The target is a YbgC/FadM family acyl-CoA thioesterase from Pseudomonadota. Its binding site combines helical surface with a short stretch of strand, and the binder is a nanobody.

Target sequence: MAHTTHIKVRGYHLDLYSHVNNARYLEFLEEARWSFFEDKSDLPRFMKSGLALIVVNINIDYRHAATIGDELAIETSVKSLGNRSAVMHQRVVLQGSGKLVAEADVTFVAFDSRQGKAVAIDGELLALLQGLQEDKASMA

Starting nanobody: QLQLVESGGGLVQAGGSLRLSCTASGSVYHMGWFRQGPGKEREFVAYIRWITGRTYYADSVKGRFTISRDNAKNTLYLQMNSLKSEDTAVYYCAAYPSGSDFGTVWGKGTRVTVSS

Co-folded model of the target and the binder:
Amino acid sequence: MAHTTHIKVRGYHLDLYSHVNNARYLEFLEEARWSFFEDKSDLPRFMKSGLALIVVNINIDYRHAATIGDELAIETSVKSLGNRSAVMHQRVVLQGSGKLVAEADVTFVAFDSRQGKAVAIDGELLALLQGLQEDKASMA
Amino acid sequence: QLQLVESGGGLVQAGGSLRLSCTASGSVYHMGWFRQGPGKEREFVAYIRWITGRTYYADSVKGRFTISRDNAKNTLYLQMNSLKSEDTAVYYCAAYPSGSDFGTVWGKGTRVTVSS
């Protein structure tokens, strides 16, 4: 099951060619991941706990340029769960047409900032991520 | 690394007001205030989602405290009105920086003492 976040493209997102700058897509993906935690978790409790989700790799494909006024839907799901890491899959689509604008695999590691080390994904975080895990049966 | 610089703590009489400030050295997605009273665990007070301005408050401070931001100064404020003795605590500024470097960053804290 995917979580969806909506972003309106503004003029300050654009590059010299009047298209969304490729680095801006990374910011949109980050906003979508935060929106998920804001919607599905107690963000103050996460902030207090010292738990951090450190992005260690982003593999992104740019498929179609977006421009000013476009409405983007960003779909976030979990592709895989490891012991201390996970891969989120994020798709950026044009809201009206459903056209794929960009697609990324984002790898993060769970980190305890108080201890300064990687930690196991367990408890509430595990349950939240399992709720976004891709449903292989949906391929039908 | 993101740094948070707090100010505005002090001694105030019950029923009084105080304004805390926290300036961030870089971009943030969320900033907020937590507090730790004597012998207690650190507890949530209020936070703001930086981009949208959406605010959240703990029930114990709703109606008395107002969190706000000044984007131009990259500064978070906490206006504390109708202060009570139970508001006595060290108040900590906290932030999630954009770019996901290390998760929650904490300020050093500023002491607020409410006398009766």

On the target, the helical part of the site comprises E30, E31, W34, S35, E38, D39, L43, P44, F46, M47 and K48, while the strand supplies L51 to I54. Numbering is sequential along each chain and follows no antibody scheme.

The structures and binding effects here, however plausible, are predictions and have not been measured. Each variant makes one edit to the best nanobody so far, the incumbent, and is compared with it.

What does A to M at position 94 do?

Result: The variant scores level with the incumbent. Neither can be placed reliably on the target, so there are no contacts to interpret.

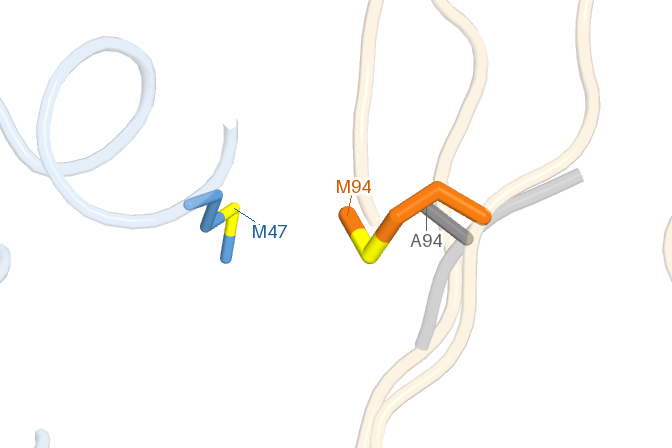
A to M at position 94 near target M47, with the old side chain gray, the new one orange and target residues blue. Each close-up shows one of several predicted models, with close polar atoms joined by dashes; a bond that most other predictions lack is treated as absent in the text.

How does H to S at position 30 fare?

Result: Predicted affinity is essentially unchanged. With either the ring or the small hydroxyl side chain, the binding geometry remains uncertain.

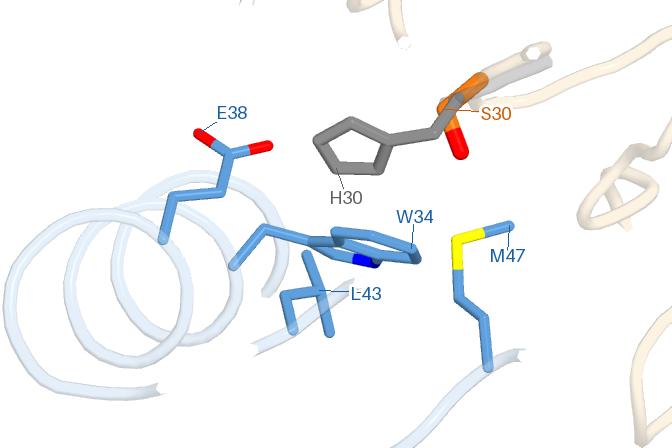
H to S at position 30, with target W34, E38, L43 and M47.

What about S to A at position 100?

Result: There is no predicted gain or loss. Removing the hydroxyl leaves the nanobody's placement unresolved.

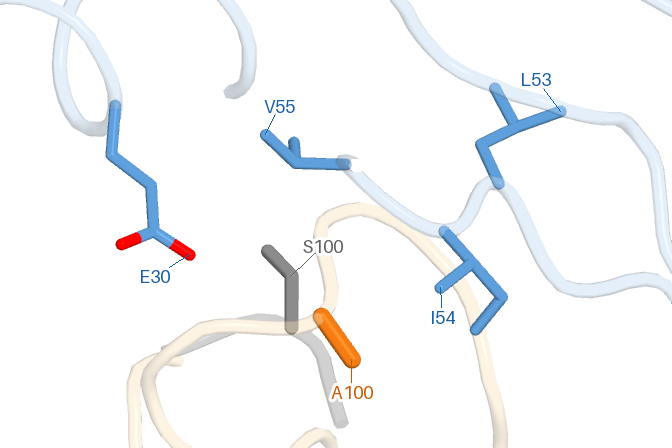
S to A at position 100, with target E30, L53, I54 and V55.

What follows from F to T at position 102?

Result: The two designs score about the same. Again, neither gives a dependable model of the interface.

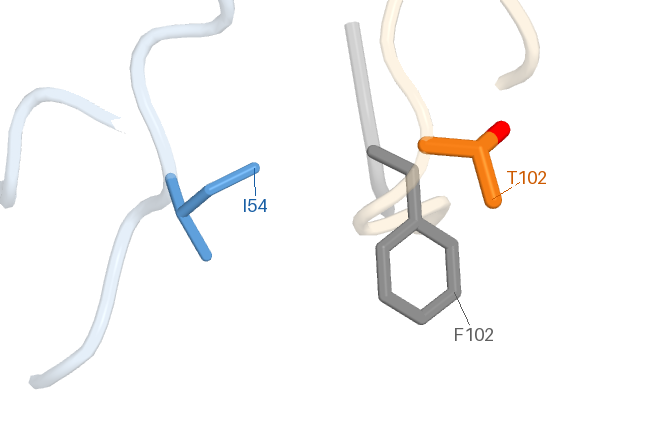
F to T at position 102, with target I54.

How does Y to G at position 56 compare?

Result: No change in affinity is expected. Without a settled pose, this says little about whether the tyrosine is useful.

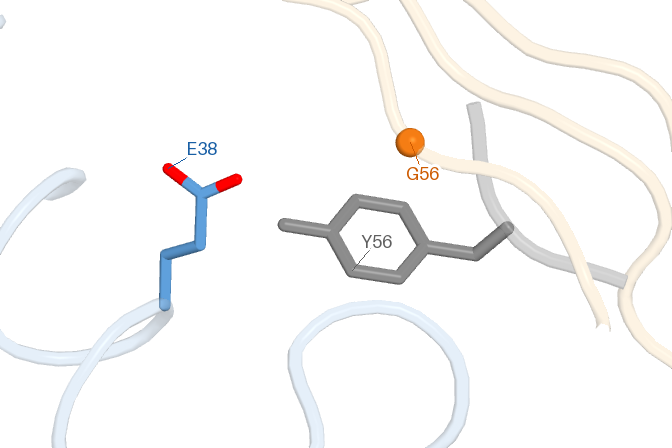
Y to G at position 56, with target E38.

What does Y to R at position 29 do?

Result: The variant scores above the starting design and becomes the incumbent. A credible pose emerges, in which binder R29 forms a salt bridge with target E31 and rests against target W34. Arginine offers both a positive tip and a flexible hydrocarbon stem. Either could help, as could simply removing the bulky tyrosine ring.

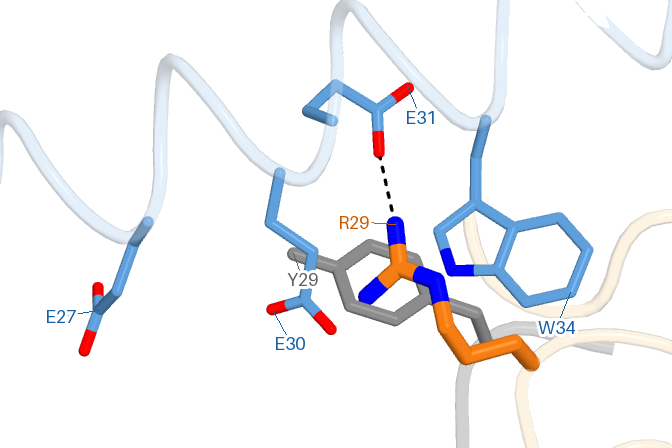
Y to R at position 29, with target E27, E30, E31 and W34.

What happens with Y to A at position 47?

Result: Predicted affinity holds steady, and the incumbent stays. Binder Y47 lies against target L43 and P44, whereas alanine makes no consistent contact. The tyrosine apparently contributes little on balance.

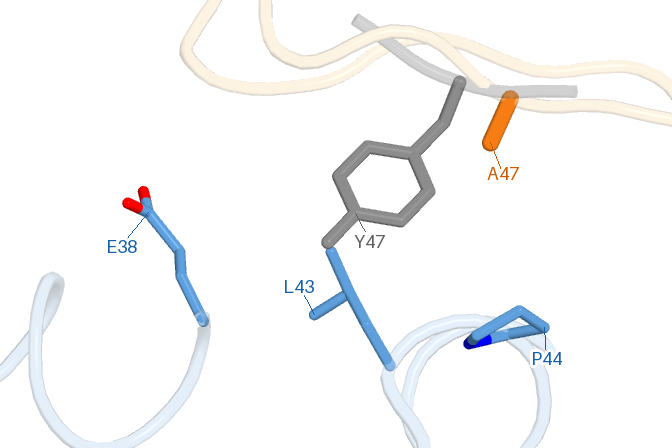
Y to A at position 47, with target E38, L43 and P44.

How does A to V at position 95 fare?

Result: It scores on a par with the incumbent and is not kept. Alanine only grazes target M47, and valine has no lasting contact, yet the pose shifts. Binder R29 loses target E31 and W34, and binder H30 loses target L43. In exchange, binder R49 meets target W34 and hydrogen-bonds to the backbone of target E31, which may offset the losses.

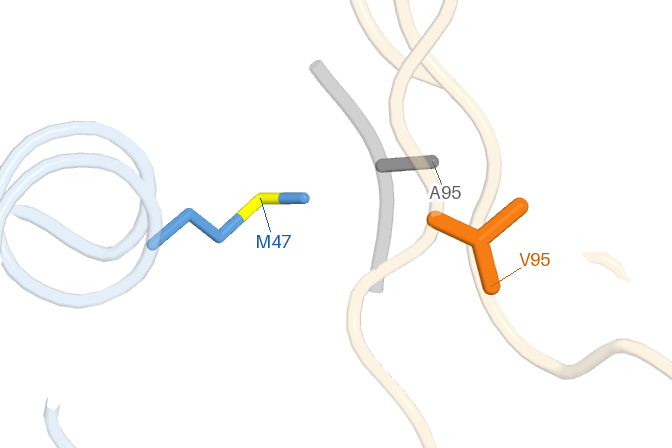
A to V at position 95, with target M47.

What about T to W at position 104?

Result: This edit is expected to reduce affinity, so threonine stays. Binder T104 sits against target M47 and hydrogen-bonds to its backbone. With tryptophan, the nanobody can no longer be placed reliably, suggesting that the large ring fits poorly where a small polar group sat.

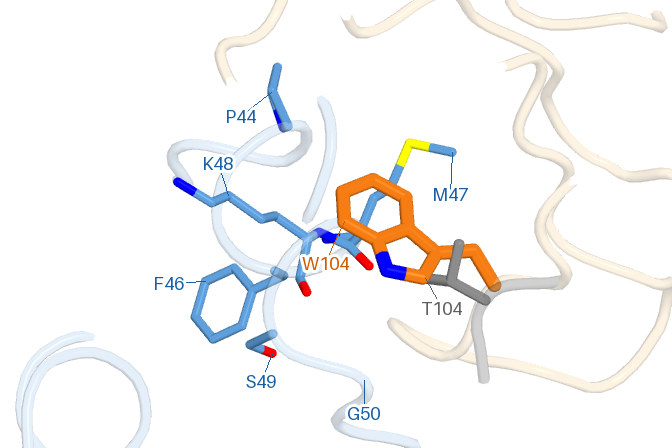
T to W at position 104, overlaid on the earlier design's pose, with target P44 and F46 to G50.

What follows from F to V at position 102?

Result: The prediction is a tie, leaving the incumbent in place. Both side chains only brush target A52 and I54, so ring size seems to matter little here. A new salt bridge between binder E41 and target K48 brings no evident net benefit.

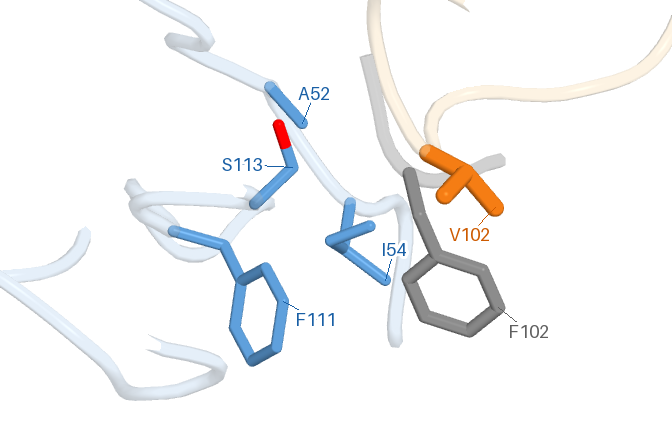
F to V at position 102, with target A52, I54, F111 and S113.

How does Y to Q at position 96 compare?

Result: The variant scores below the incumbent and is set aside. Binder Y96 contacts target W34, L43 and M47 and hydrogen-bonds to the M47 backbone, while the glutamine variant has no trustworthy pose. Glutamine can also donate hydrogen bonds, but it probably cannot replace a broad ring against this hydrophobic patch.

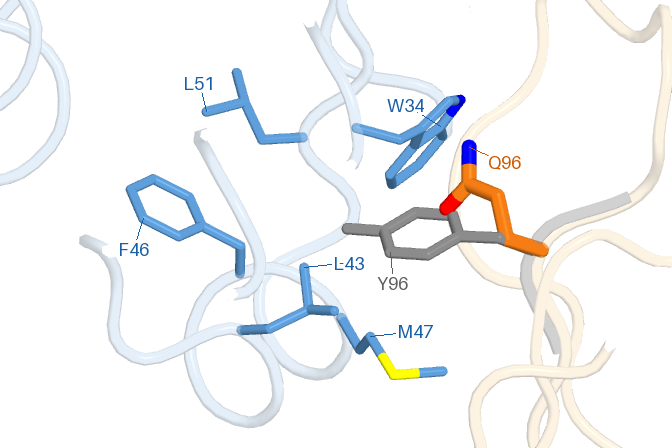
Y to Q at position 96, overlaid on the earlier design's pose, with target W34, L43, F46, M47 and L51.

What happens with H to F at position 30?

Result: A predicted gain makes this the new incumbent. Histidine contacts target W34, E38 and L43, with a hydrogen bond to E38. Phenylalanine keeps W34 and L43 and exchanges E38 for target M47. A nonpolar ring plausibly suits these greasy neighbours better. The earlier tie with serine came without a reliable pose, so it hardly tests this idea.

Other contacts adjust too. Binder Y47 now touches and hydrogen-bonds to target E38, and binder R49 reaches target W34. Binder Y96 loses its contacts with target L43 and M47, including the backbone hydrogen bond.

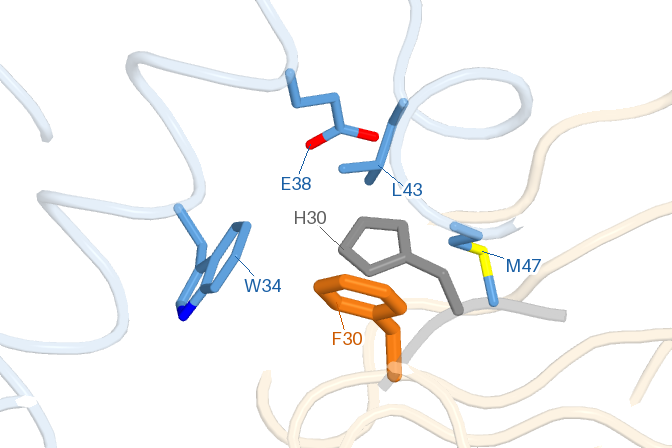
H to F at position 30, with target W34, E38, L43 and M47.

What does T to W at position 104 do in this incumbent?

Result: The predicted loss is large, and threonine is retained. This time tryptophan has a modelled position, against target W34, M47 and G50, with a hydrogen bond to the backbone of target L51. Binder E41 also pairs with target K48. However, threonine's bond to the target M47 backbone disappears, binder Y96 leaves target F46, and binder W106 leaves target K48. The new contacts seem a poor substitute for the arrangement they disturb.

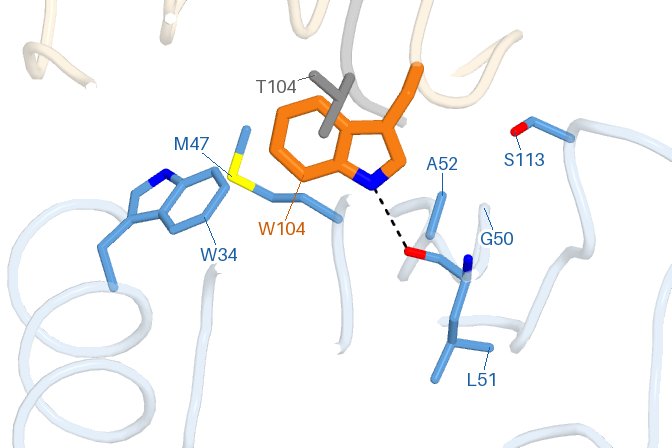
T to W at position 104, with target W34, M47, G50, L51, A52 and S113.

How does Y to L at position 47 fare?

Result: The edit is expected to enhance affinity and is carried forward. Leucine gives up tyrosine's contacts with target E38 and P44, including the E38 hydrogen bond, but keeps target L43 and adds target M47. Since alanine earlier only matched tyrosine, the benefit probably comes from a well-fitting hydrophobic side chain more than from removing the ring.

Meanwhile, binder F30, Y96 and D101 gain contacts with target E38, M47 and I54, respectively. Binder F34, R49 and Y96 lose theirs with target K48, W34 and F46, so the effect may be spread across the interface.

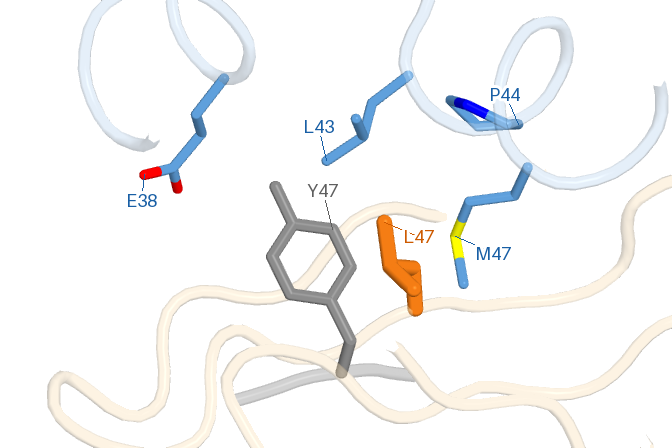
Y to L at position 47, with target E38, L43, P44 and M47.

What about R to V at position 29?

Result: The variant scores above the incumbent and replaces it. In the outgoing design, arginine forms salt bridges with target E30 and E31 and leans on target E30 and W34. Valine keeps only the W34 contact. Exposed salt bridges often yield little, because water competes for the charges and a long side chain must give up its freedom. With arginine favored over tyrosine and valine over arginine, a compact fit beside target W34 seems to matter more than charge.

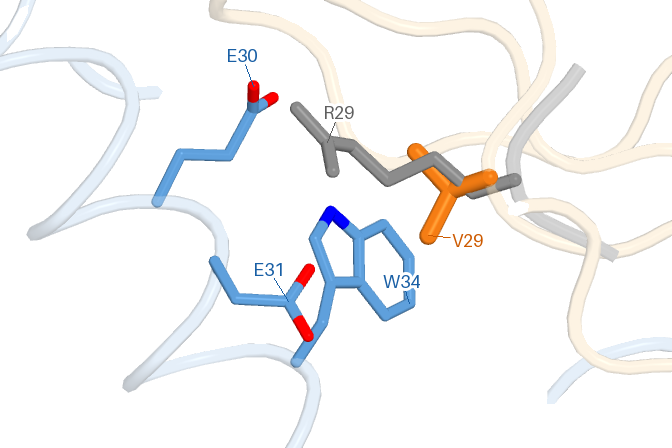
R to V at position 29, with target E30, E31 and W34.

This variant is the best overall, differing from the start by Y to V at position 29, H to F at position 30 and Y to L at position 47. It scores far above the starting design, although its interface is predicted with only moderate confidence.

Final nanobody: QLQLVESGGGLVQAGGSLRLSCTASGSVVFMGWFRQGPGKEREFVALIRWITGRTYYADSVKGRFTISRDNAKNTLYLQMNSLKSEDTAVYYCAAYPSGSDFGTVWGKGTRVTVSS

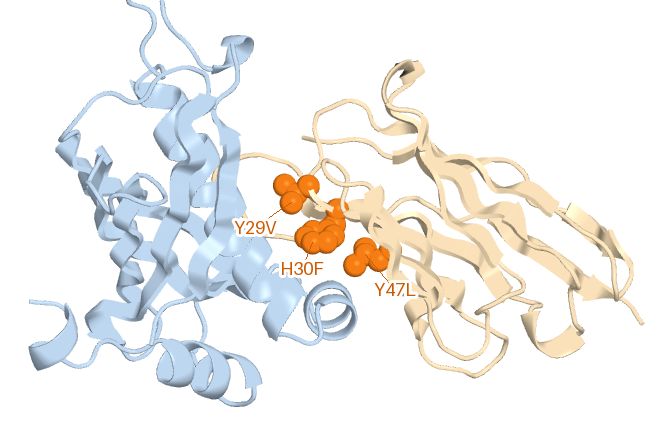
The whole final complex, with the target pale blue, the binder pale orange and side chains that differ from the start as orange spheres.

For this target, the predictions favor a binder that covers the hydrophobic surface of target W34, L43, P44 and M47 with well-sized nonpolar groups. On the nanobody, that means a compact valine at 29, a phenylalanine ring at 30 and a leucine at 47, with F34 and F44 lying against target P44. They also favor keeping binder Y96 and T104, which in the final model both touch target M47 and hydrogen-bond to its backbone.

Polar contacts surround this core, though their individual value is not established. Binder R49 pairs with target E31 and E38, binder Y56 hydrogen-bonds to target E38, and binder R42 and G99 make backbone hydrogen bonds with target K48 and E30, respectively. Binder position 102 appears tolerant.

The predictions argue against bulky tryptophan at binder position 104, against trading the ring at 96 for glutamine, and against preserving a salt bridge or hydrogen bond at 29, 30 or 47 at the expense of a better nonpolar fit.